Engineer: Our nanobody covers a largely helical surface, with adjoining loops, on a PIN domain nuclease from Verrucomicrobiota.

The target sequence is: MGVIVDTSVWSLALQRRNPVDNPQTEALIELIGKGAAIMIGPVRQEILSGVRYTVQFDRLKSALSAFPDEPVKSNDFVEAARICNKCLDSGIVIGNTTCLIGAIAIAREMEILTIDQEFQKLTSVMKVPLYQT

The starting binder is: QVQLQESGGGLVQPGGSLRLSCAASGFTVSSSNMSWVRQAPGEGREWVSSISRRGGRKWYADSVKGRFTIARDNVKNTLYLLMDSLKSDDTAVYYCAKWDIYPGYELDYYWGQGTQVTVSS

Modelled complex:
Amino acid sequence: MGVIVDTSVWSLALQRRNPVDNPQTEALIELIGKGAAIMIGPVRQEILSGVRYTVQFDRLKSALSAFPDEPVKSNDFVEAARICNKCLDSGIVIGNTTCLIGAIAIAREMEILTIDQEFQKLTSVMKVPLYQT
Amino acid sequence: QVQLQESGGGLVQPGGSLRLSCAASGFTVSSSNMSWVRQAPGEGREWVSSISRRGGRKWYADSVKGRFTIARDNVKNTLYLLMDSLKSDDTAVYYCAKWDIYPGYELDYYWGQGTQVTVSS
């Protein structure tokens, strides 16, 4: 069973001087070591979009190729839209990528490792499996 | 320069055993996280096993638990995969990998050329 690691945790781990000082970055290291860290296309895009120098971009792209994308299907986007509408009915606005990650996590019975507060808002509307650190 | 060279693959019958070796240079195997990954023809890469930096933790994929053992020899600077009770589904190219995460958007992930394991009667 895999754990989707969103951009917030990847960015934290890649920017911090000492990732072992933070439970979220320690969780990422453990998930990588277990072969359980799941990448998806939108997260890959967001990580690489922050890297503007070509040499650094190419090095990170090459290293991230070790993490194949979980395939995304047309129905995942439909379910993400259902999640977004359910949140709107409760007066909560959640970004499209957050809804998509939620939809994939539910459909694939995967957990989400994140520090993005949008996922806390999402859990107030529906059951979304968050990875406990 | 980080270099990884796998060896010890070959043709074996089902139920047989092999020991794969991964000779490392340019870093110390005890100072990095290390993994074995395999790729069968026409398929994506499948994680097999990992050993943490300093060897405090070892992990195995469910498909190999109880049959494979990851180990290292710090004197020879070599990572091993001891494979027992081999099945035809274990047929693949096996790669050794070194990985670490560093500040400054620096992710190390290096792997070697691989060694072929074929399990066939």

How do they meet?

Analyst: All structures and binding effects here are computed, not measured. Numbering runs sequentially along each chain, without an antibody scheme. The binder's CDR3 lies across hydrophobic target residues including L14, I29, I32, L60 and F67, while CDR2 meets target E30, G33 and K34. Each trial is compared with the reference, the best design so far, initially the starting binder.

Engineer: What does R57->H/W99->Y do?

Analyst: It is predicted to be deleterious. In CDR2, histidine loses arginine's salt bridge to target E30. In CDR3, tyrosine still touches target I29, I32 and G33, as tryptophan does, but binder S50 and W59 stop packing against G33. Either mutation could be responsible.

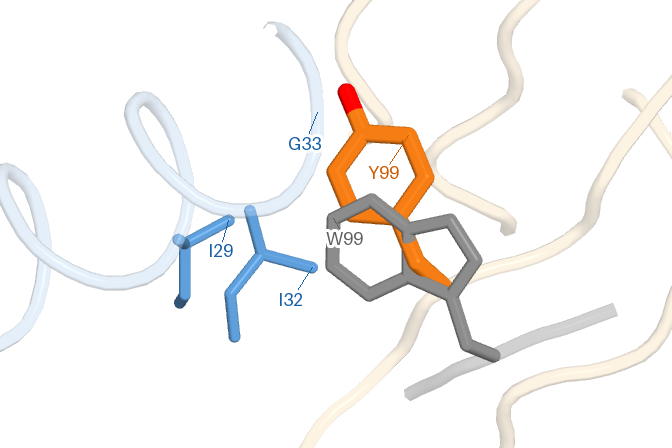
Binder W99->Y beside target I29, I32 and G33, with the old side chain gray, the new one orange and target residues blue. Dashes in these pictures mark polar contacts in a single prediction; only those that persist from model to model count as bonds in the text.

Engineer: And R57->N alone?

Analyst: The prediction is neutral, so the reference stays. The salt bridge to target E30 disappears again, while new contacts form, including binder W59 with E30. The bridge seems dispensable, or readily compensated.

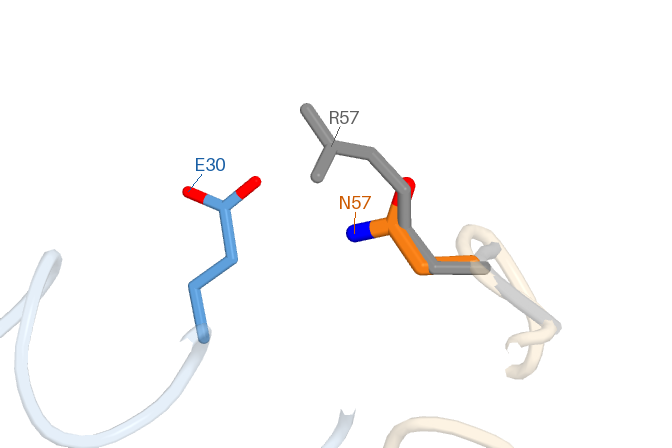
Binder R57->N near target E30.

Engineer: What about W59->E/W99->I?

Analyst: That pair is predicted to be strongly deleterious. In the reference, CDR2's W59 rests against target G33 and K34, and W99 covers the neighboring hydrophobic patch. The variant has no reliable placement on the target. Removing both broad rings probably sacrifices too much packing.

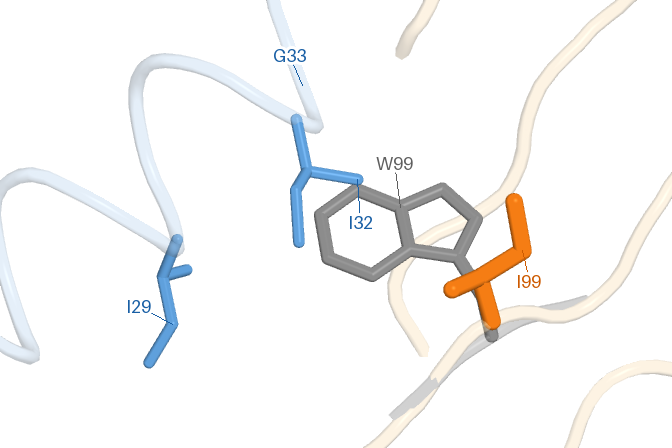
Binder W99->I overlaid on the reference pose, with target I29, I32 and G33.

Engineer: How does Y109->T fare?

Analyst: It is predicted to be strongly deleterious too. This CDR3 tyrosine covers target A63, A66 and F67. Small, polar threonine may cover that nonpolar patch poorly, though its own contacts are uncertain.

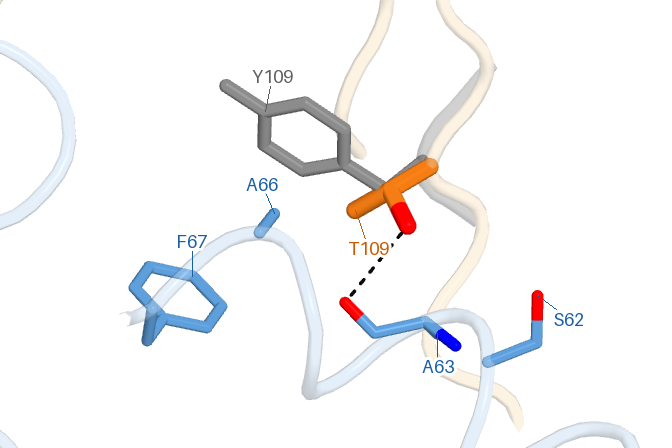
Binder Y109->T with target S62, A63, A66 and F67.

Engineer: What happens with L107->Y?

Analyst: A strongly deleterious effect is predicted. The CDR3 leucine sits against target L60, A63 and L64, and with tyrosine no dependable binding arrangement emerges. Its shape or its hydroxyl may suit this greasy site badly.

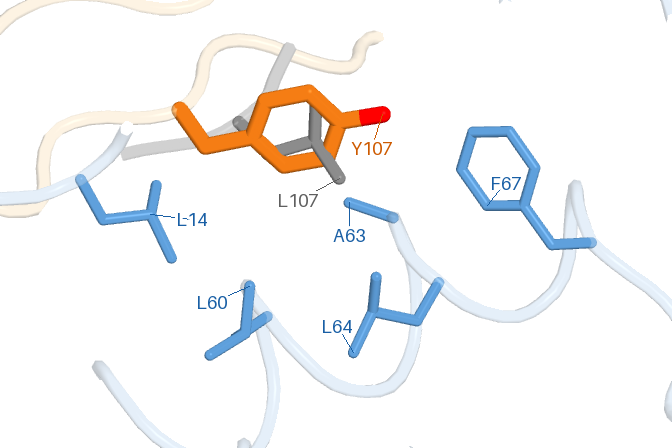
Binder L107->Y among target L14, L60, A63, L64 and F67.

Engineer: And S50->F, in CDR2?

Analyst: This is predicted to be strongly deleterious. Serine lies against target G33 and hydrogen-bonds to its backbone. The variant's pose is unresolved, but phenylalanine's side chain cannot make that bond and probably crowds a close approach.

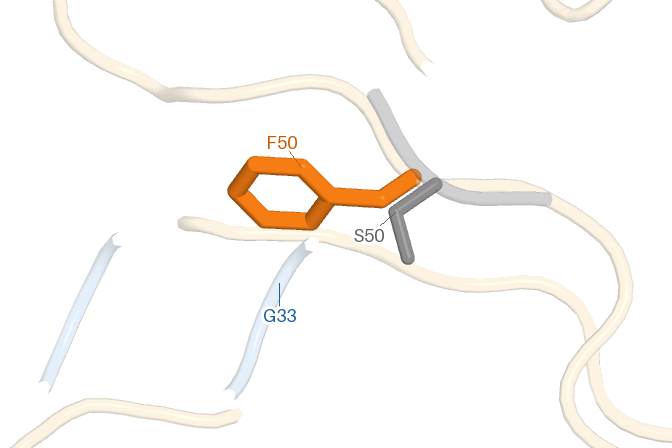
Binder S50->F beside target G33.

Engineer: What comes of N33->H/Y109->I?

Analyst: The combination is predicted to be deleterious. Binder N33, in CDR1, has no lasting target contact, whereas Y109 meets target A63, A66 and F67. The variant cannot be placed reliably, and the two effects cannot be separated.

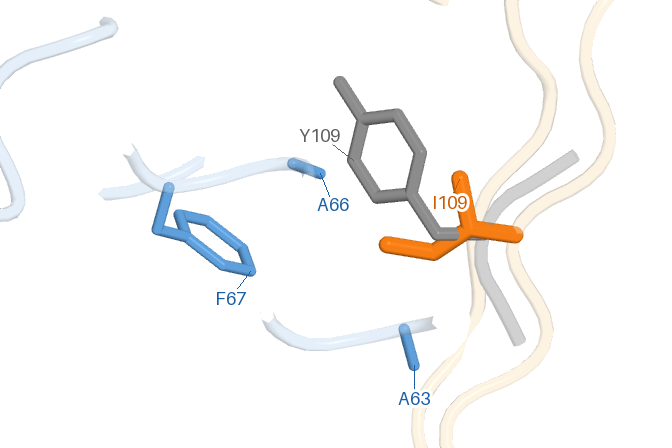
Binder Y109->I with target A63, A66 and F67.

Engineer: How about P103->M/Y105->T, both in CDR3?

Analyst: Together they are predicted to be deleterious. Proline touches target R16, while tyrosine lies against target L14, Q15 and V51 and shares a backbone hydrogen bond with L14. The new contacts are uncertain. Losing proline's rigidity or tyrosine's broad surface could unsettle the loop.

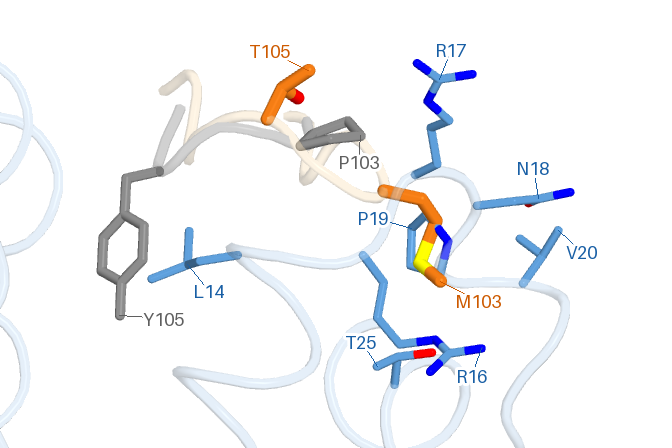
Binder P103->M/Y105->T overlaid on the reference pose, near target L14, R16, R17 and N18.

Engineer: What does L107->K give?

Analyst: It is predicted to be strongly deleterious, with no trustworthy pose. Lysine would bring a charge to leucine's place beside target L60, A63 and L64, where shedding water is probably costly.

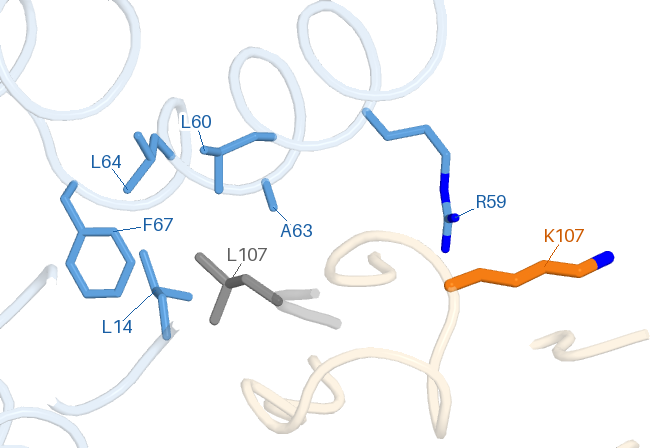
Binder L107->K overlaid on the reference pose, near target L60, A63, L64 and F67.

Engineer: And W59->K?

Analyst: Again the prediction is strongly deleterious, and the binder's position becomes uncertain. Lysine lacks the flat ring that covers target G33 and K34, and might repel K34. This single mutation suggests that binder W59 matters in its own right.

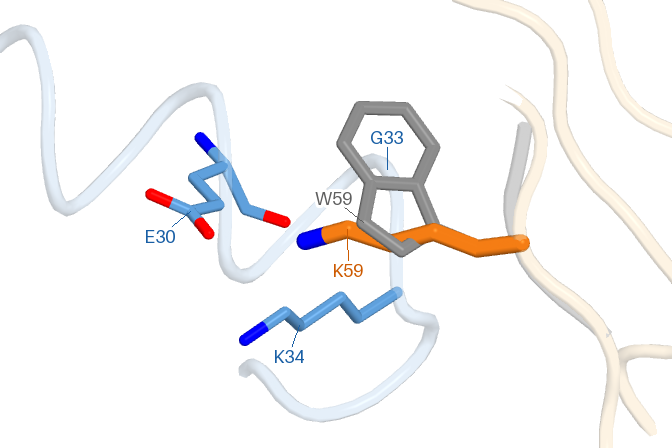
Binder W59->K overlaid on the reference pose, with target E30, G33 and K34.

Engineer: What about G104->N/L107->F?

Analyst: This pair is predicted to be beneficial, and both mutations enter the reference. In CDR3, asparagine keeps glycine's backbone hydrogen bond with target L14, and its backbone adds one to target Q56. Phenylalanine retains leucine's contacts and also reaches target W10 and F67. Binder D108 gains a salt bridge to target R59, while binder I101 leaves target L28.

A larger, wholly nonpolar side chain plausibly fills the site without tyrosine's hydroxyl or lysine's charge, although neither mutation can take the credit alone.

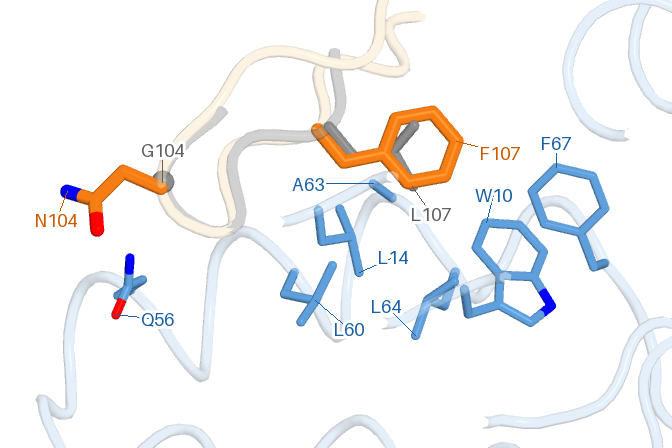
Binder G104->N/L107->F with target W10, L14, Q56, L60, A63, L64 and F67.

Engineer: From there, what does N104->H/Y105->F do?

Analyst: It is predicted to be deleterious. Both positions keep their backbone hydrogen bonds, and phenylalanine preserves tyrosine's packing while adding target Q15. Binder R57 loses its bridge to target E30, but that loss is tolerated with R57->N, so the contacts leave this result unexplained.

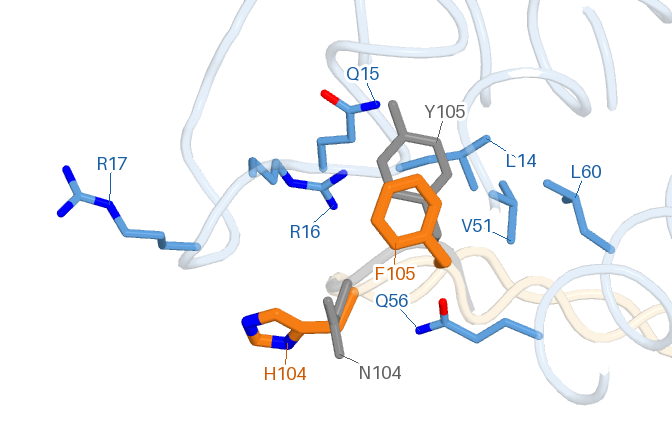
Binder N104->H/Y105->F near target L14, Q15, V51 and Q56.

Engineer: And W59->M/P103->A?

Analyst: A strongly deleterious outcome is predicted. In the reference, tryptophan spans target E30, G33 and K34, and proline touches target R16 and R17. No convincing pose remains. Flexible methionine may replace the ring poorly, though alanine could contribute too.

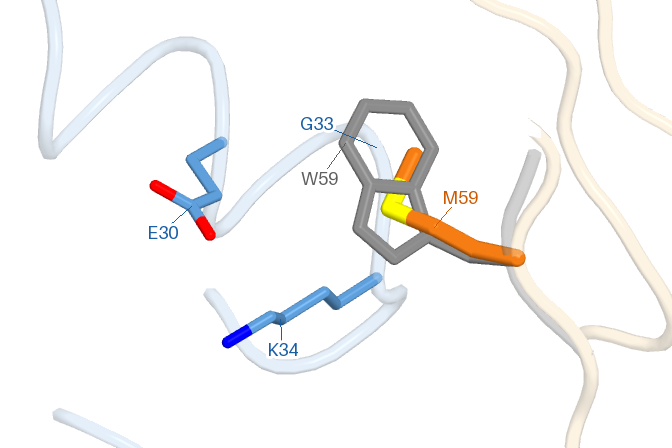
Binder W59->M overlaid on the reference pose, with target E30, G33 and K34.

Engineer: What does Y109->I do on this reference?

Analyst: It is predicted to be beneficial and is carried forward. Tyrosine here touches target A63 and A66, and isoleucine only A63. However, the binder's framework W47 gains packing with target I32 and A66, plus a hydrogen bond to A66's backbone. Binder W47, R57 and W99 lose, respectively, packing with target K34, the E30 bridge and packing with G33.

A compact side chain, more hydrophobic than threonine, may let the framework settle differently. The earlier deleterious trial containing Y109->I includes N33->H and lacks G104->N/L107->F, so context appears to matter.

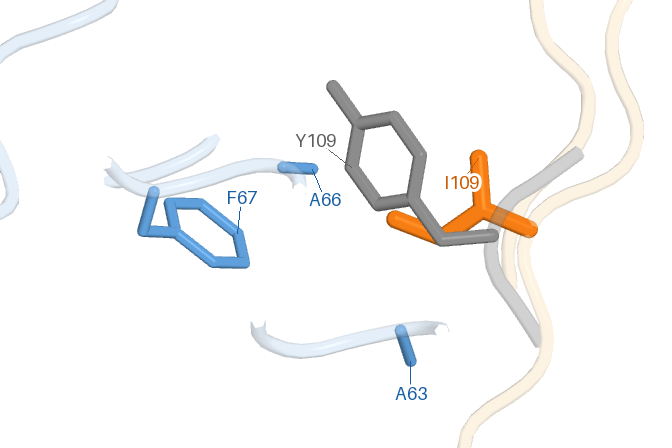
Binder Y109->I beside target A63, A66 and F67.

Engineer: How does G55->K fare?

Analyst: The prediction is beneficial, so it joins the reference. Neither glycine nor lysine at this CDR2 position touches the target consistently, and binder N104 loses its hydrogen bond to target Q56. These contacts do not explain the gain.

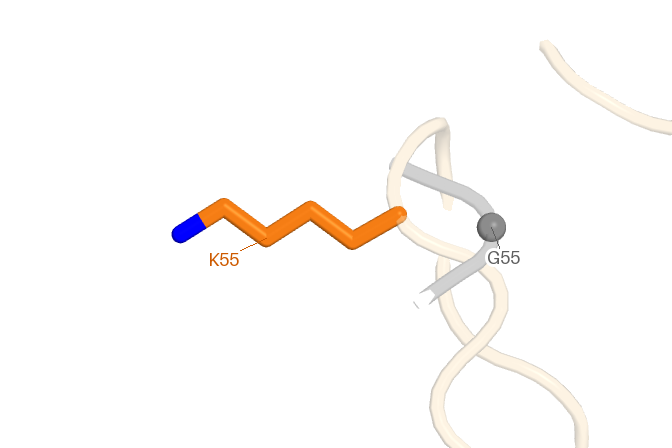
Binder G55->K, with no target residue close enough to draw.

Engineer: What about W59->L/I109->M?

Analyst: That is predicted to be strongly deleterious. Tryptophan now covers target I29, E30, G33 and K34, and isoleucine touches target A63. The variant's contacts cannot be assigned with confidence. Losing the ring is a likely cause, given the other W59 replacements, but methionine's share is unknown.

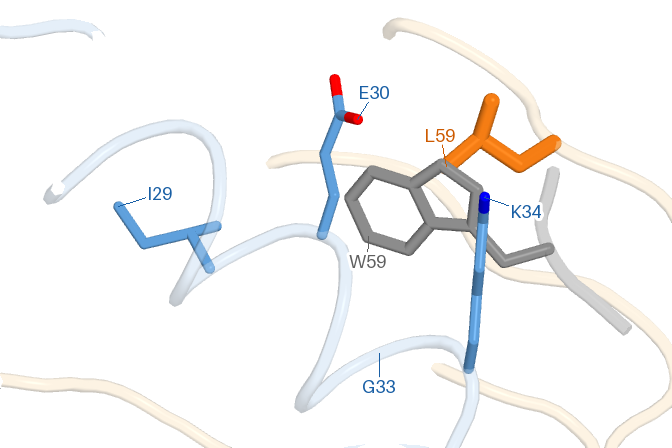
Binder W59->L with target I29, E30, G33 and K34.

Engineer: And S50->H/R57->N?

Analyst: The pair is predicted to be strongly deleterious. Histidine still touches target G33 but loses serine's hydrogen bond, and asparagine gives up arginine's marginal contact with target E30. Binder W47 loses target A66 and F67 while gaining G35, and binder W99 regains target G33. Since R57->N alone is neutral on the starting binder, bulk at position 50 is the likelier cause.

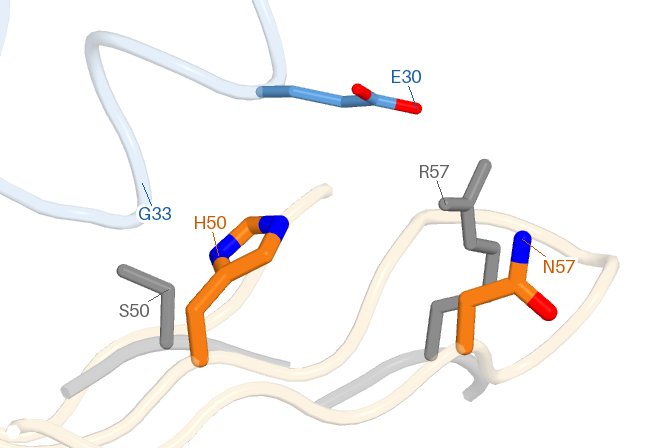
Binder S50->H/R57->N near target E30 and G33.

Engineer: Which design is best overall?

Analyst: The one carrying G55->K/G104->N/L107->F/Y109->I, a set predicted to be strongly beneficial relative to the start, with a confidently modelled interface.

Its sequence is: QVQLQESGGGLVQPGGSLRLSCAASGFTVSSSNMSWVRQAPGEGREWVSSISRRKGRKWYADSVKGRFTIARDNVKNTLYLLMDSLKSDDTAVYYCAKWDIYPNYEFDIYWGQGTQVTVSS

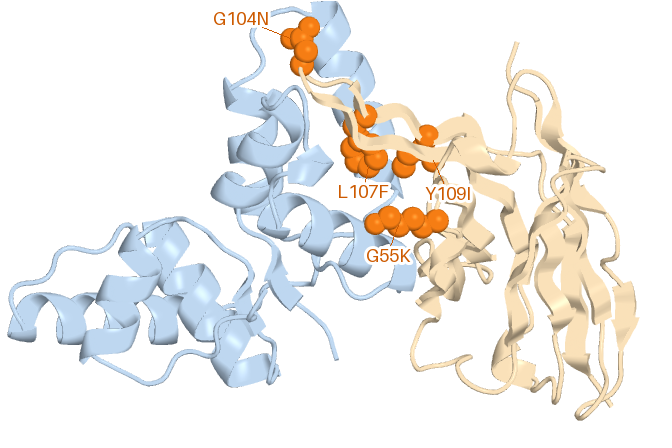
The whole final complex, with the target pale blue, the binder pale orange and side chains that differ from the start as orange spheres.

Engineer: What does this target want from a binder?

Analyst: The predictions favor a hydrophobic CDR3 surface, with F107 against target W10, L60, A63 and F67, W99 against target I29 and I32, and, in this setting, compact I109 beside target A63. Binder N104 and Y105 hold target L14 through backbone hydrogen bonds, P103 meets target R16 and R17, and D108 pairs with target R59.

Outside CDR3, they favor small, hydrogen-bonding S50 at target G33, broad W59 across the same helix, and framework W47 at target A66. Binder K55 is favored for unclear reasons, while the salt bridge from R57 appears optional.

They disfavor bulk at binder position 50, losing the ring at 59, lysine or tyrosine at 107, and threonine at 109. Support for the particular side chains at 99 and 103 to 105, and for phenylalanine at 107, is less direct because it comes from paired mutations.